The target is a protein containing a reverse transcriptase RNase H-like domain, from the myrtle rust fungus Austropuccinia psidii MF-1. Its binding site brings together a mostly hydrophobic loop, a short stretch of strand, and the end of a helix carrying aromatic and acidic side chains.

Target sequence: MNFDRVKALESLRQALTTDPLLLIPYFELPFKLYIDASGDGLGSALHQVQIINDQPVEGPICFISRLIKPTEARYGTSQIECLFLVWALEELNYFLEGCVFELISDFTTVKSLLNMKTPNRYMLRWQIAIQEYRGNITIMNQD

The starting design is a helical minibinder of 84 residues: PSPRRKAALLKNLARRVERVGAPEELLAILRPYTLEEIRKKRSGSDAEHQALVEEGAAKLRAYLARHPDDPNVPVIREFIRRVQ

A model of the two together, with the target as the first chain:
Amino acid sequence: MNFDRVKALESLRQALTTDPLLLIPYFELPFKLYIDASGDGLGSALHQVQIINDQPVEGPICFISRLIKPTEARYGTSQIECLFLVWALEELNYFLEGCVFELISDFTTVKSLLNMKTPNRYMLRWQIAIQEYRGNITIMNQD
Amino acid sequence: PSPRRKAALLKNLARRVERVGAPEELLAILRPYTLEEIRKKRSGSDAEHQALVEEGAAKLRAYLARHPDDPNVPVIREFIRRVQ
């Protein structure tokens, strides 16, 4: 994970515990979707780079979070990562539908989920769940 | 923007106002447009989304008339401008 992504993930944690001002989105500009799981919670931030006072400024559009349910706590790491990705995409669908976005996550499963050609039974349900978004993800950044 | 994108702007406004804080009158107007309530309408038609946005905009215009000095007036006016 490069320094820009580490800084962005730290900003997500900070934003989930503070109260930053949200930007108004411009749908002609690409989005950045940050996802992070820590402890017993799931968090995501939708960002955009906008030109403000003649400078590119990255800022948040929306923050979402939830706790892991007791039934979900039994999931392995791969299932939790898939669950969280699907959840974030569905919660933010109003912004992301038909829009280009970059997915930023330290989840190791994300690359496998997006690129797997012959899914096993375990992964198939998650691939179906994300099918509508795969054409909209133009950049996938993983370490 | 499309009716779905106008609904996304309304959701963004509702979340922004909720985070900044506002009088209960404004929060009550915007509460139906949070992620949970808009999620119930996600598969709706363009006409359904347009009606949702027009309802929200009408309530917000009435709020502006009653509360011209509210700190949230500028962001509400920008939303209305973006959705017509």
């Amino acid at each position: 994970m490069n320094f820009d992504r580490v800084k962005a993930l730290e900003s997500l944690r900070q934003a989930l515990t503070t109260d930053p001002l949200l930007l108004i989105p411009y749908f002609e500009l690409p989005f950045k979707l940050y996802i992070d799981a820590s402890g017993d919670g799931l968090g995501s931030a939708l960002h955009q780079v906008q030109i403000i006072n003649d400078q590119p400024v990255e800022g948040p559009i929306c923050f979402i979070s939830r706790l892991i349910k007791p039934t979900e706590a039994r999931y392995g790491t791969s299932q939790i990562e898939c669950l969280f990705l699907v959840w974030a995409l569905e919660e933010l669908n109003y912004f992301l539908e038909g829009c280009v976005f970059e997915l930023i996550s330290d989840f190791t499963t994300v690359k496998s989920l997006l690129n797997m050609k012959t899914p096993n039974r375990y992964m198939l349900r998650w691939q179906i769940a994300i099918q509508e978004y795969r054409g909209n993800i133009t950049i996938m950044n993983q370490d | 923007p499309s009716p779905r994108r106008k609904a996304a702007l309304l959701k963004n406004l509702a979340r922004r106002v909720e985070r900044v804080g506002a009088p209960e009158e404004l929060l009550a107007i915007l509460r139906p447009y949070t992620l949970e309530e808009i999620r119930k309408k996600r598969s709706g038609s363009d006409a359904e989304h347009q009606a949702l946005v027009e309802e929200g905009a009408a309530k917000l215009r009435a709020y502006l008339a009653r509360h011209p000095d509210d700190p949230n007036v500028p962001v509400i006016r920008e939303f209305i401008r973006r959705v017509q």

On the target, the loop runs from Pro20 to Phe27, the strand from Ile61 to Ile64, and the helical patch from Glu90 to Leu96, with Glu97 just beyond. The binder lays its first helix across all of these. Its third helix and nearby residues gather around the target's Tyr94, while its fifth helix meets the loop.

Every structure and effect described here is computed, not measured. Each mutant adds one substitution to the working design, meaning the best design so far, and is compared with it.

N12Y is predicted to be a probable wash for binding. The binder's Asn12, in the first helix, hydrogen bonds to the target backbone at Leu23 and Ile61, bridging loop and strand, and rests against Pro25 and Phe95. Tyrosine gives up the bond to Ile61 but adds packing against Leu23, Ile24 and Ile61, while some contacts elsewhere along the helix fall away. Gains and losses may simply cancel, and Asn12 stays.

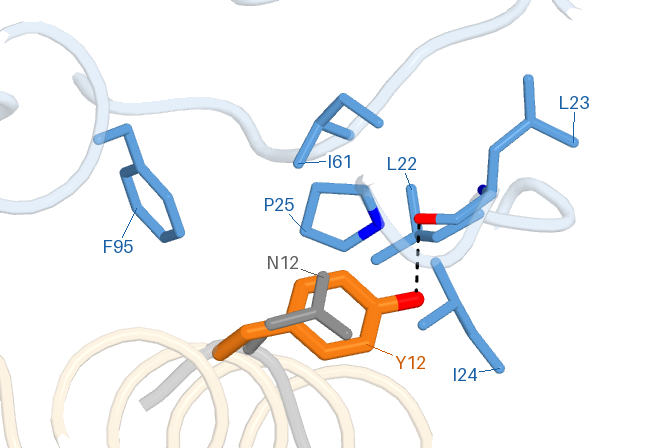
N12Y, with the old side chain in gray, the new one in orange, and target residues Leu22, Leu23, Ile24, Pro25, Ile61 and Phe95 in blue. The close-ups each come from a single predicted structure, whose polar contacts are dashed; the text follows the consensus of the predictions, so the two can differ.

If the binder acquires L35F, the complex is expected to be about as stable as before. Leu35, in the binder's third helix, has no consistent contact with the target at this stage, and the larger phenylalanine only grazes the target's Glu91. The ring seems to find little to bury itself against, and the substitution is dropped.

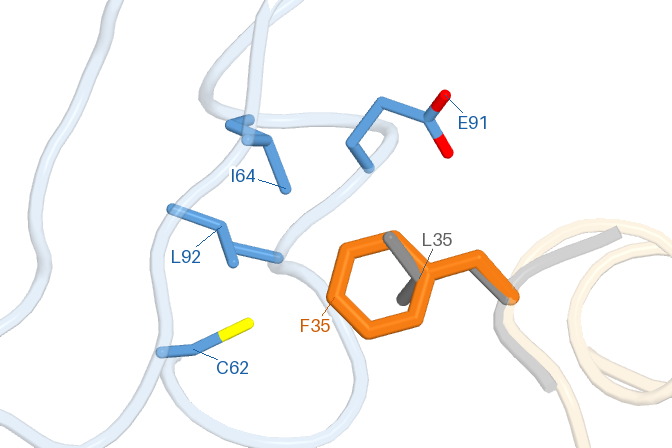
L35F beside target residues Cys62, Ile64, Glu91 and Leu92.

Predicted affinity decreases following L9Y. Leu9, in the binder's first helix, sits against the target's Pro25 and Phe27, a nonpolar surface well suited to leucine. The tyrosine mutant cannot be placed on the target reliably, so there are no new contacts to read. A longer, rigid side chain with a polar tip may fit poorly here. Leu9 is retained.

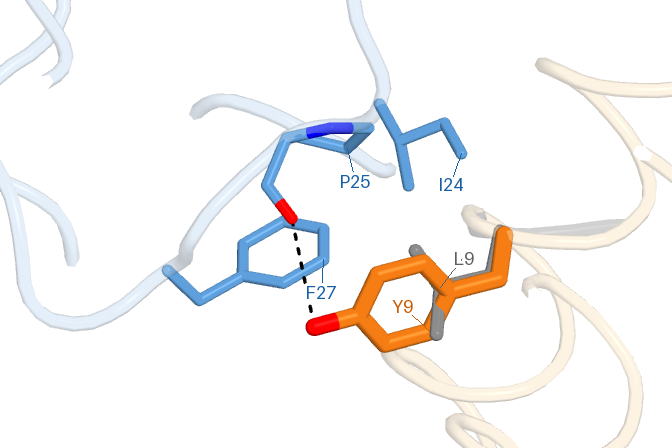
L9Y with target residues Ile24, Pro25 and Phe27.

The R15Q mutant far outperforms the working design in modelled binding. Arg15, in the binder's first helix, hydrogen bonds to the backbone of the target's Phe63. Glutamine keeps that bond and also settles against the target's Leu22 and Cys62. The binder's Leu35 now reaches Cys62 too, although its Arg19 stops packing against the target's Asp19. A shorter, neutral side chain plausibly satisfies the strand backbone while letting the surfaces fit more closely. This mutant becomes the working design.

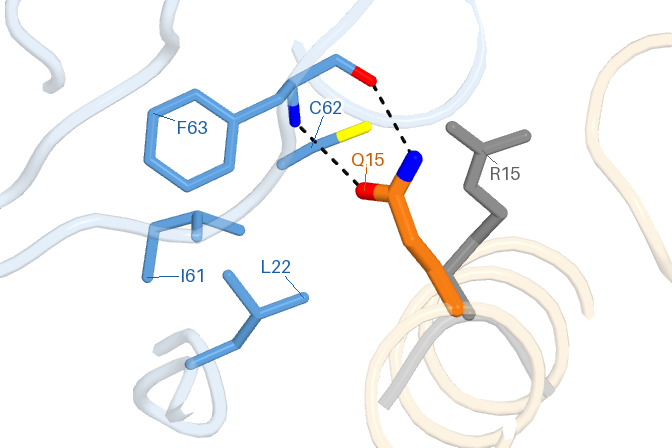
R15Q among target residues Leu22, Ile61, Cys62 and Phe63.

The modelled interface after Q15M is plausibly less stable. Methionine still touches the target's Cys62, but it has no amide to bond with the Phe63 backbone, and it loses Leu22 as well. The binder's Leu35 also leaves Cys62. New packing by the binder's Lys11 and Val20, against the target's Phe95 and Leu21 respectively, apparently does not compensate. Position 15 seems to need both the hydrogen bond and a close fit, and Gln15 stays.

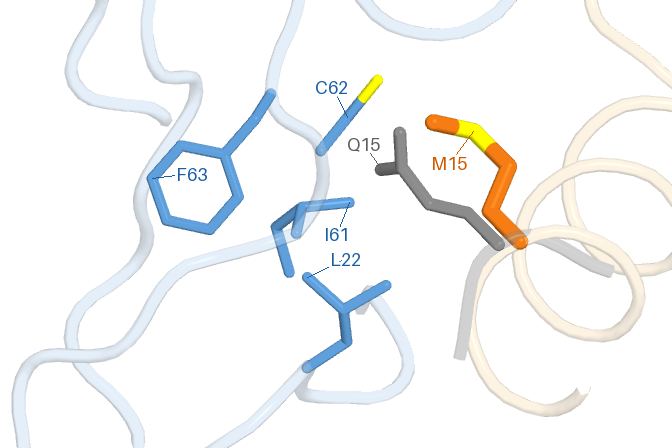
Q15M among target residues Leu22, Ile61, Cys62 and Phe63.

According to the prediction, N12Y, now made alongside Gln15, binds far worse than the working design. Tyrosine again trades the bond to the target's Ile61 for broader packing, and this time also bonds to the Leu22 backbone. Although the binder's fifth helix gains contacts, its Gln15 and Arg19 lose their packing against Leu22, and its Leu35 loses Cys62. The ring may disrupt the close fit that came with glutamine, which would explain why the same substitution cost nothing earlier. Asn12 is kept.

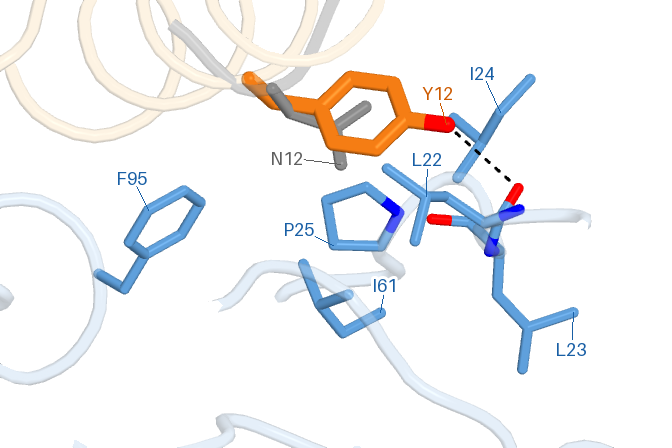
N12Y in the Gln15 background, with target residues Leu22, Leu23, Ile24, Pro25, Ile61 and Phe95.

For R42N, the computed verdict is a probable wash. Arg42, in the loop after the binder's third helix, bonds to the backbone of the target's Glu90 and lies against Asn93 and Tyr94. Asparagine makes no lasting contact, and the binder's backbone bonds from positions 38, 41 and 42 to Tyr94 disappear. The contacts do not explain why so much can go at so little cost. The working design is unchanged.

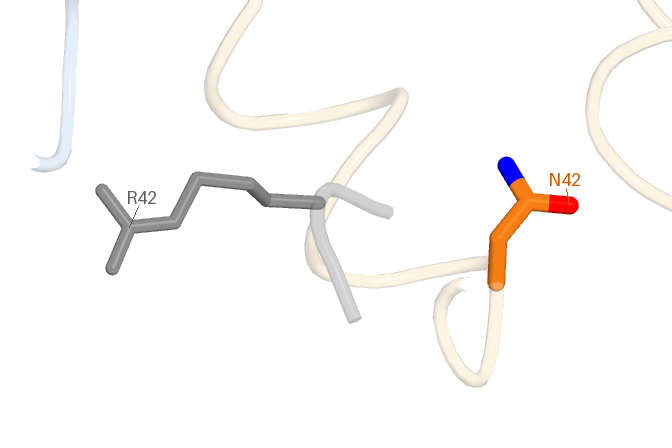
R42N, with the old binder laid onto the new pose and no target residue near enough to be drawn.

With I38A, the modelled complex should be about as stable as before. Ile38, in the binder's third helix, presses against the target's Tyr94 and bonds to it through the backbone, whereas alanine only brushes it. This side of Tyr94 appears to tolerate looser packing, but with nothing gained, Ile38 remains.

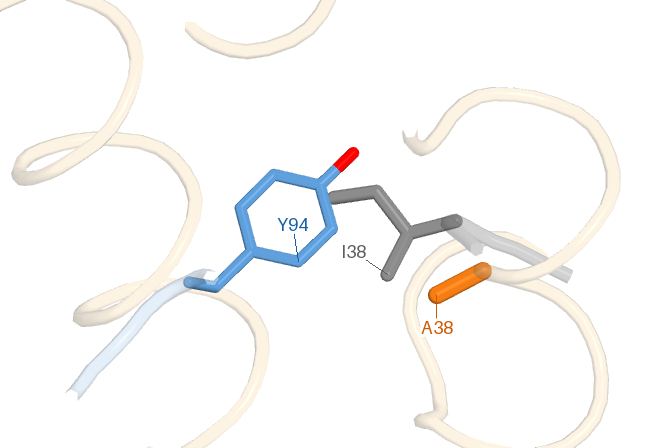
I38A next to the target's Tyr94.

Computed affinity falls following A8L. Ala8, in the binder's first helix, tucks its methyl group among the target's Phe27, Tyr94 and Phe95. Leucine keeps the phenylalanines but loses Tyr94, and the binder shifts. Its Arg4 lets go of the target's Asn93 and Glu97, and its Ala7 leaves Tyr94, while its Ser2 and Arg5 find new hydrogen bonds. The extra bulk probably pushes the helix out of its seat, so Ala8 stays.

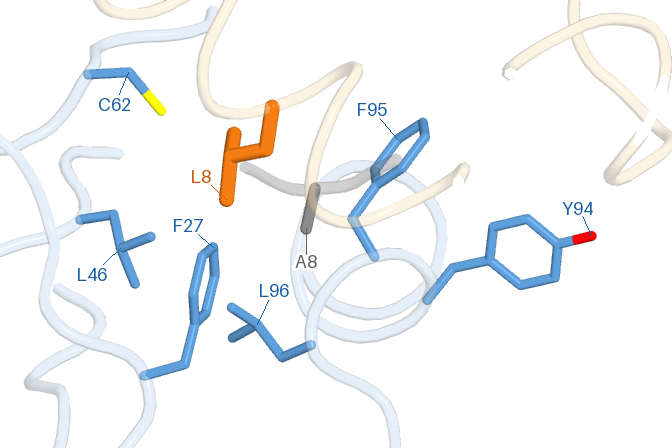
A8L with nearby target residues including Phe27, Tyr94, Phe95 and Leu96.

The R4K mutant's predicted binding parallels that of the working design. Arg4, near the start of the binder's first helix, forms a salt bridge with the target's Glu97, hydrogen bonds to Asn93 and leans on Tyr94. Lysine does all of this and adds some packing against Glu97. Either long, positive side chain seems to serve, and Arg4 is left in place.

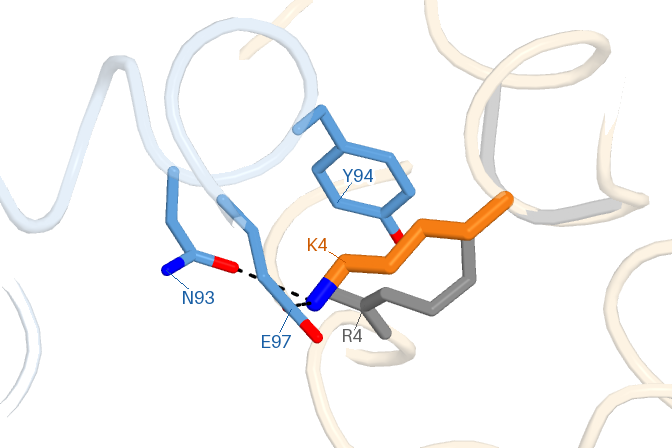
R4K facing target residues Asn93, Tyr94 and Glu97.

After R42G, the computed interface is plausibly as stable as before. Glycine preserves the backbone bond from this loop position to the target's Tyr94, but all of arginine's side-chain contacts go, as do the backbone bonds from the binder's Ile38 and Lys41. Together with the asparagine mutant, this suggests that Arg42 contributes little overall, however well connected it looks. The substitution is not carried forward.

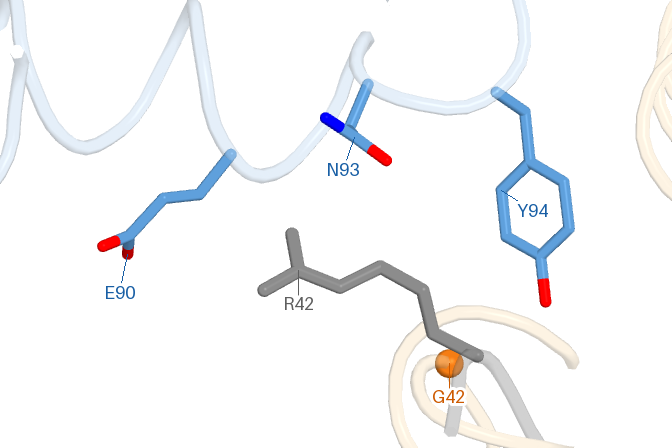
R42G with target residues Glu90, Asn93 and Tyr94.

The prediction has the A8V mutant binding far worse than the working design. No dependable pose emerges to compare with alanine's fit among the target's Phe27, Tyr94 and Phe95. Valine is smaller than leucine yet fares worse, so size cannot be the whole story. Its branch next to the backbone is less comfortable in a helix and may be harder to turn away from the rings. Ala8 is kept again.

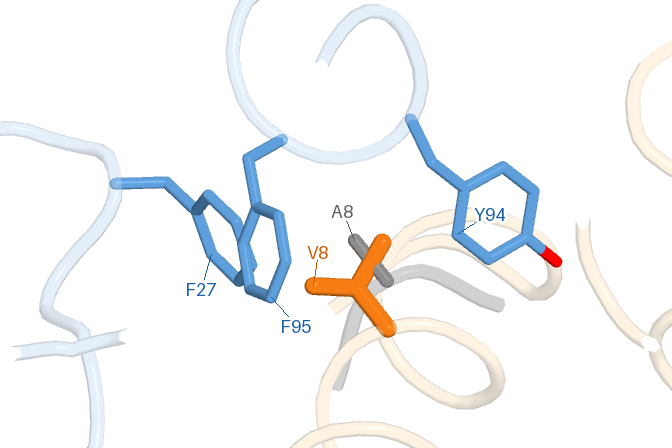
A8V with target residues Phe27, Tyr94 and Phe95.

V75L is a probable impairment to predicted binding. Val75, in the binder's fifth helix, makes only glancing contact with the target's Ile24, and leucine, despite its greater length, makes no steady contact at all. So small a change at the interface does not account for the result. The working design keeps Val75.

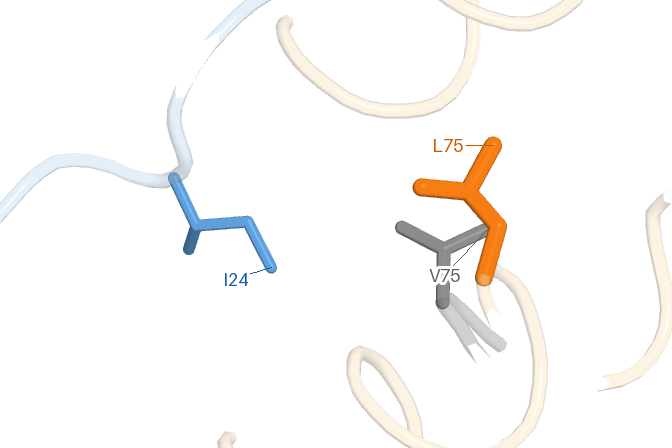
V75L near the target's Ile24.

Once the binder acquires R5K, the complex is predicted to be more stable. Arg5, in the binder's first helix, lies against the target's Phe27. Lysine holds that contact and adds hydrogen bonds to the target backbone at Tyr94, Phe95 and Glu97, while the binder's Lys11 gains packing against Phe95. The end of a helix exposes backbone carbonyls, and lysine's compact ammonium group may fit among them better than arginine's broad, flat guanidinium. Lys5 joins Gln15 in the working design.

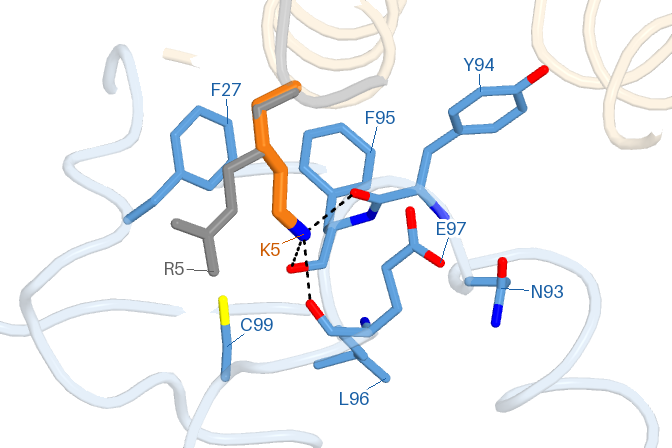
R5K with target residues including Phe27, Tyr94, Phe95 and Glu97.

Modelled affinity is maintained following F79V. Phe79, in the binder's fifth helix, has no persistent target contact, and valine just skims the target's Ile24. Elsewhere, the binder's Arg42 swaps its bond to the target's Glu90 backbone for a bond to Asn93 and a salt bridge with Glu132. That exchange appears to be roughly even, and Phe79 stays.

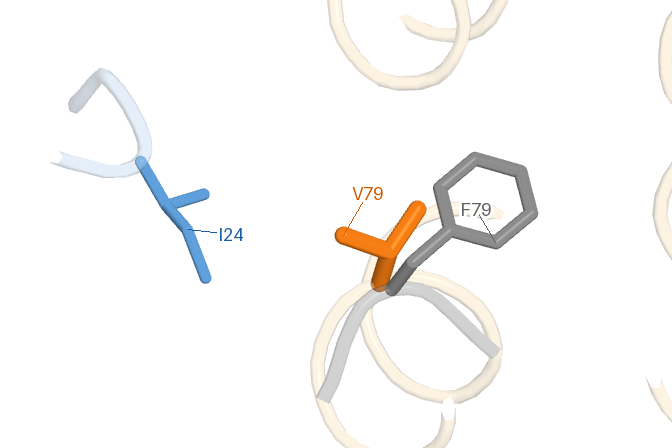
F79V near the target's Ile24.

The R82V mutant underperforms the working design in predicted binding. Arg82 reaches from the binder's fifth helix to bond with the backbone of the target's Pro25 and lie against Tyr26. Valine, short and nonpolar, does neither, and the binder's Leu35 also loses touch with the target's Cys62. Arginine probably fastens this edge of the interface, and it is retained.

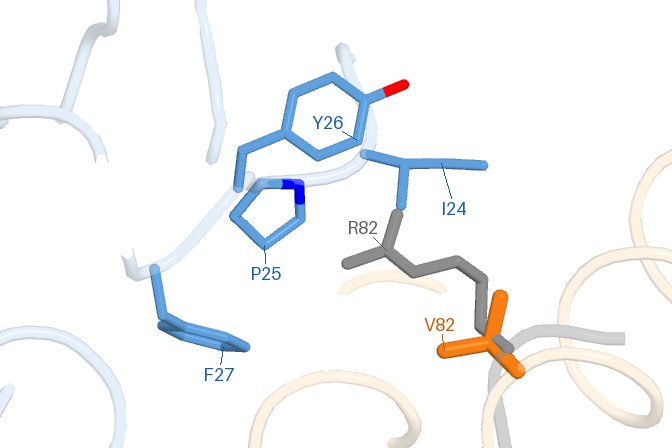
R82V with target residues Ile24, Pro25, Tyr26 and Phe27.

The predicted interface after K41R is plausibly as stable as before. Lys41, in the binder's third helix, bonds to the target's Tyr94 through its backbone, and arginine does the same, which may be why the side chain matters little. The binder's Arg39 stops packing against the target's Glu91 without evident cost. Lys41 remains.

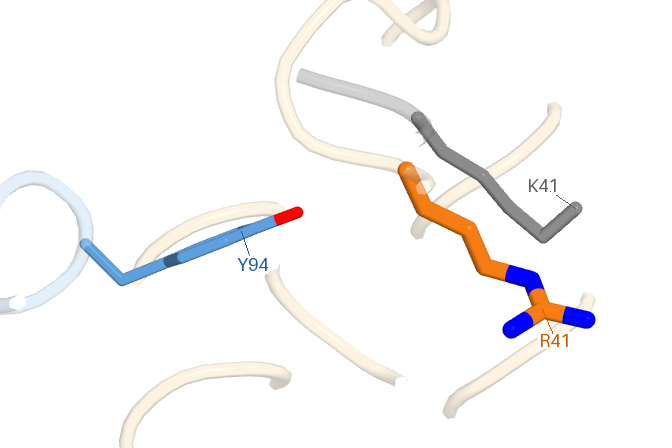
K41R beside the target's Tyr94.

The best design overall is R5K+R15Q, which has a confidently modelled interface and is predicted to bind far better than the starting design.

Final sequence: PSPRKKAALLKNLAQRVERVGAPEELLAILRPYTLEEIRKKRSGSDAEHQALVEEGAAKLRAYLARHPDDPNVPVIREFIRRVQ

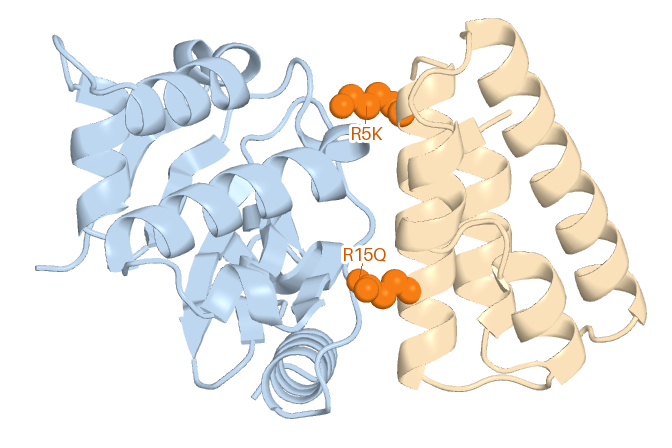
The whole final complex, with the target in pale blue, the binder in pale orange, and the substituted side chains Lys5 and Gln15 as orange spheres.

For this target, the predictions favor a binder whose first helix sits close against the surface and offers well-sized polar groups to exposed backbone. Lysine suits position 5, where it meets the end of the target's helix. Glutamine suits position 15, combining a bond to the target's Phe63 with packing against Leu22 and Cys62. Alongside it, asparagine at position 12 bridges the target's loop and strand. Between these polar anchors, the preference is for a small alanine at position 8, within the target's aromatic cluster, and a leucine at position 9. On the fifth helix, a long hydrogen bond donor such as arginine is favored at position 82, and valine is preferred to leucine at position 75 for reasons that remain unclear.

The predictions are more relaxed about binder position 4, where either positive residue serves, and about the substitutions tried at positions 35, 38, 41, 42 and 79. They argue against added bulk or branching at position 8, tyrosine at position 9 or paired with Gln15 at position 12, and nonpolar replacements that give up the bonds from positions 15 and 82 to the target's backbone.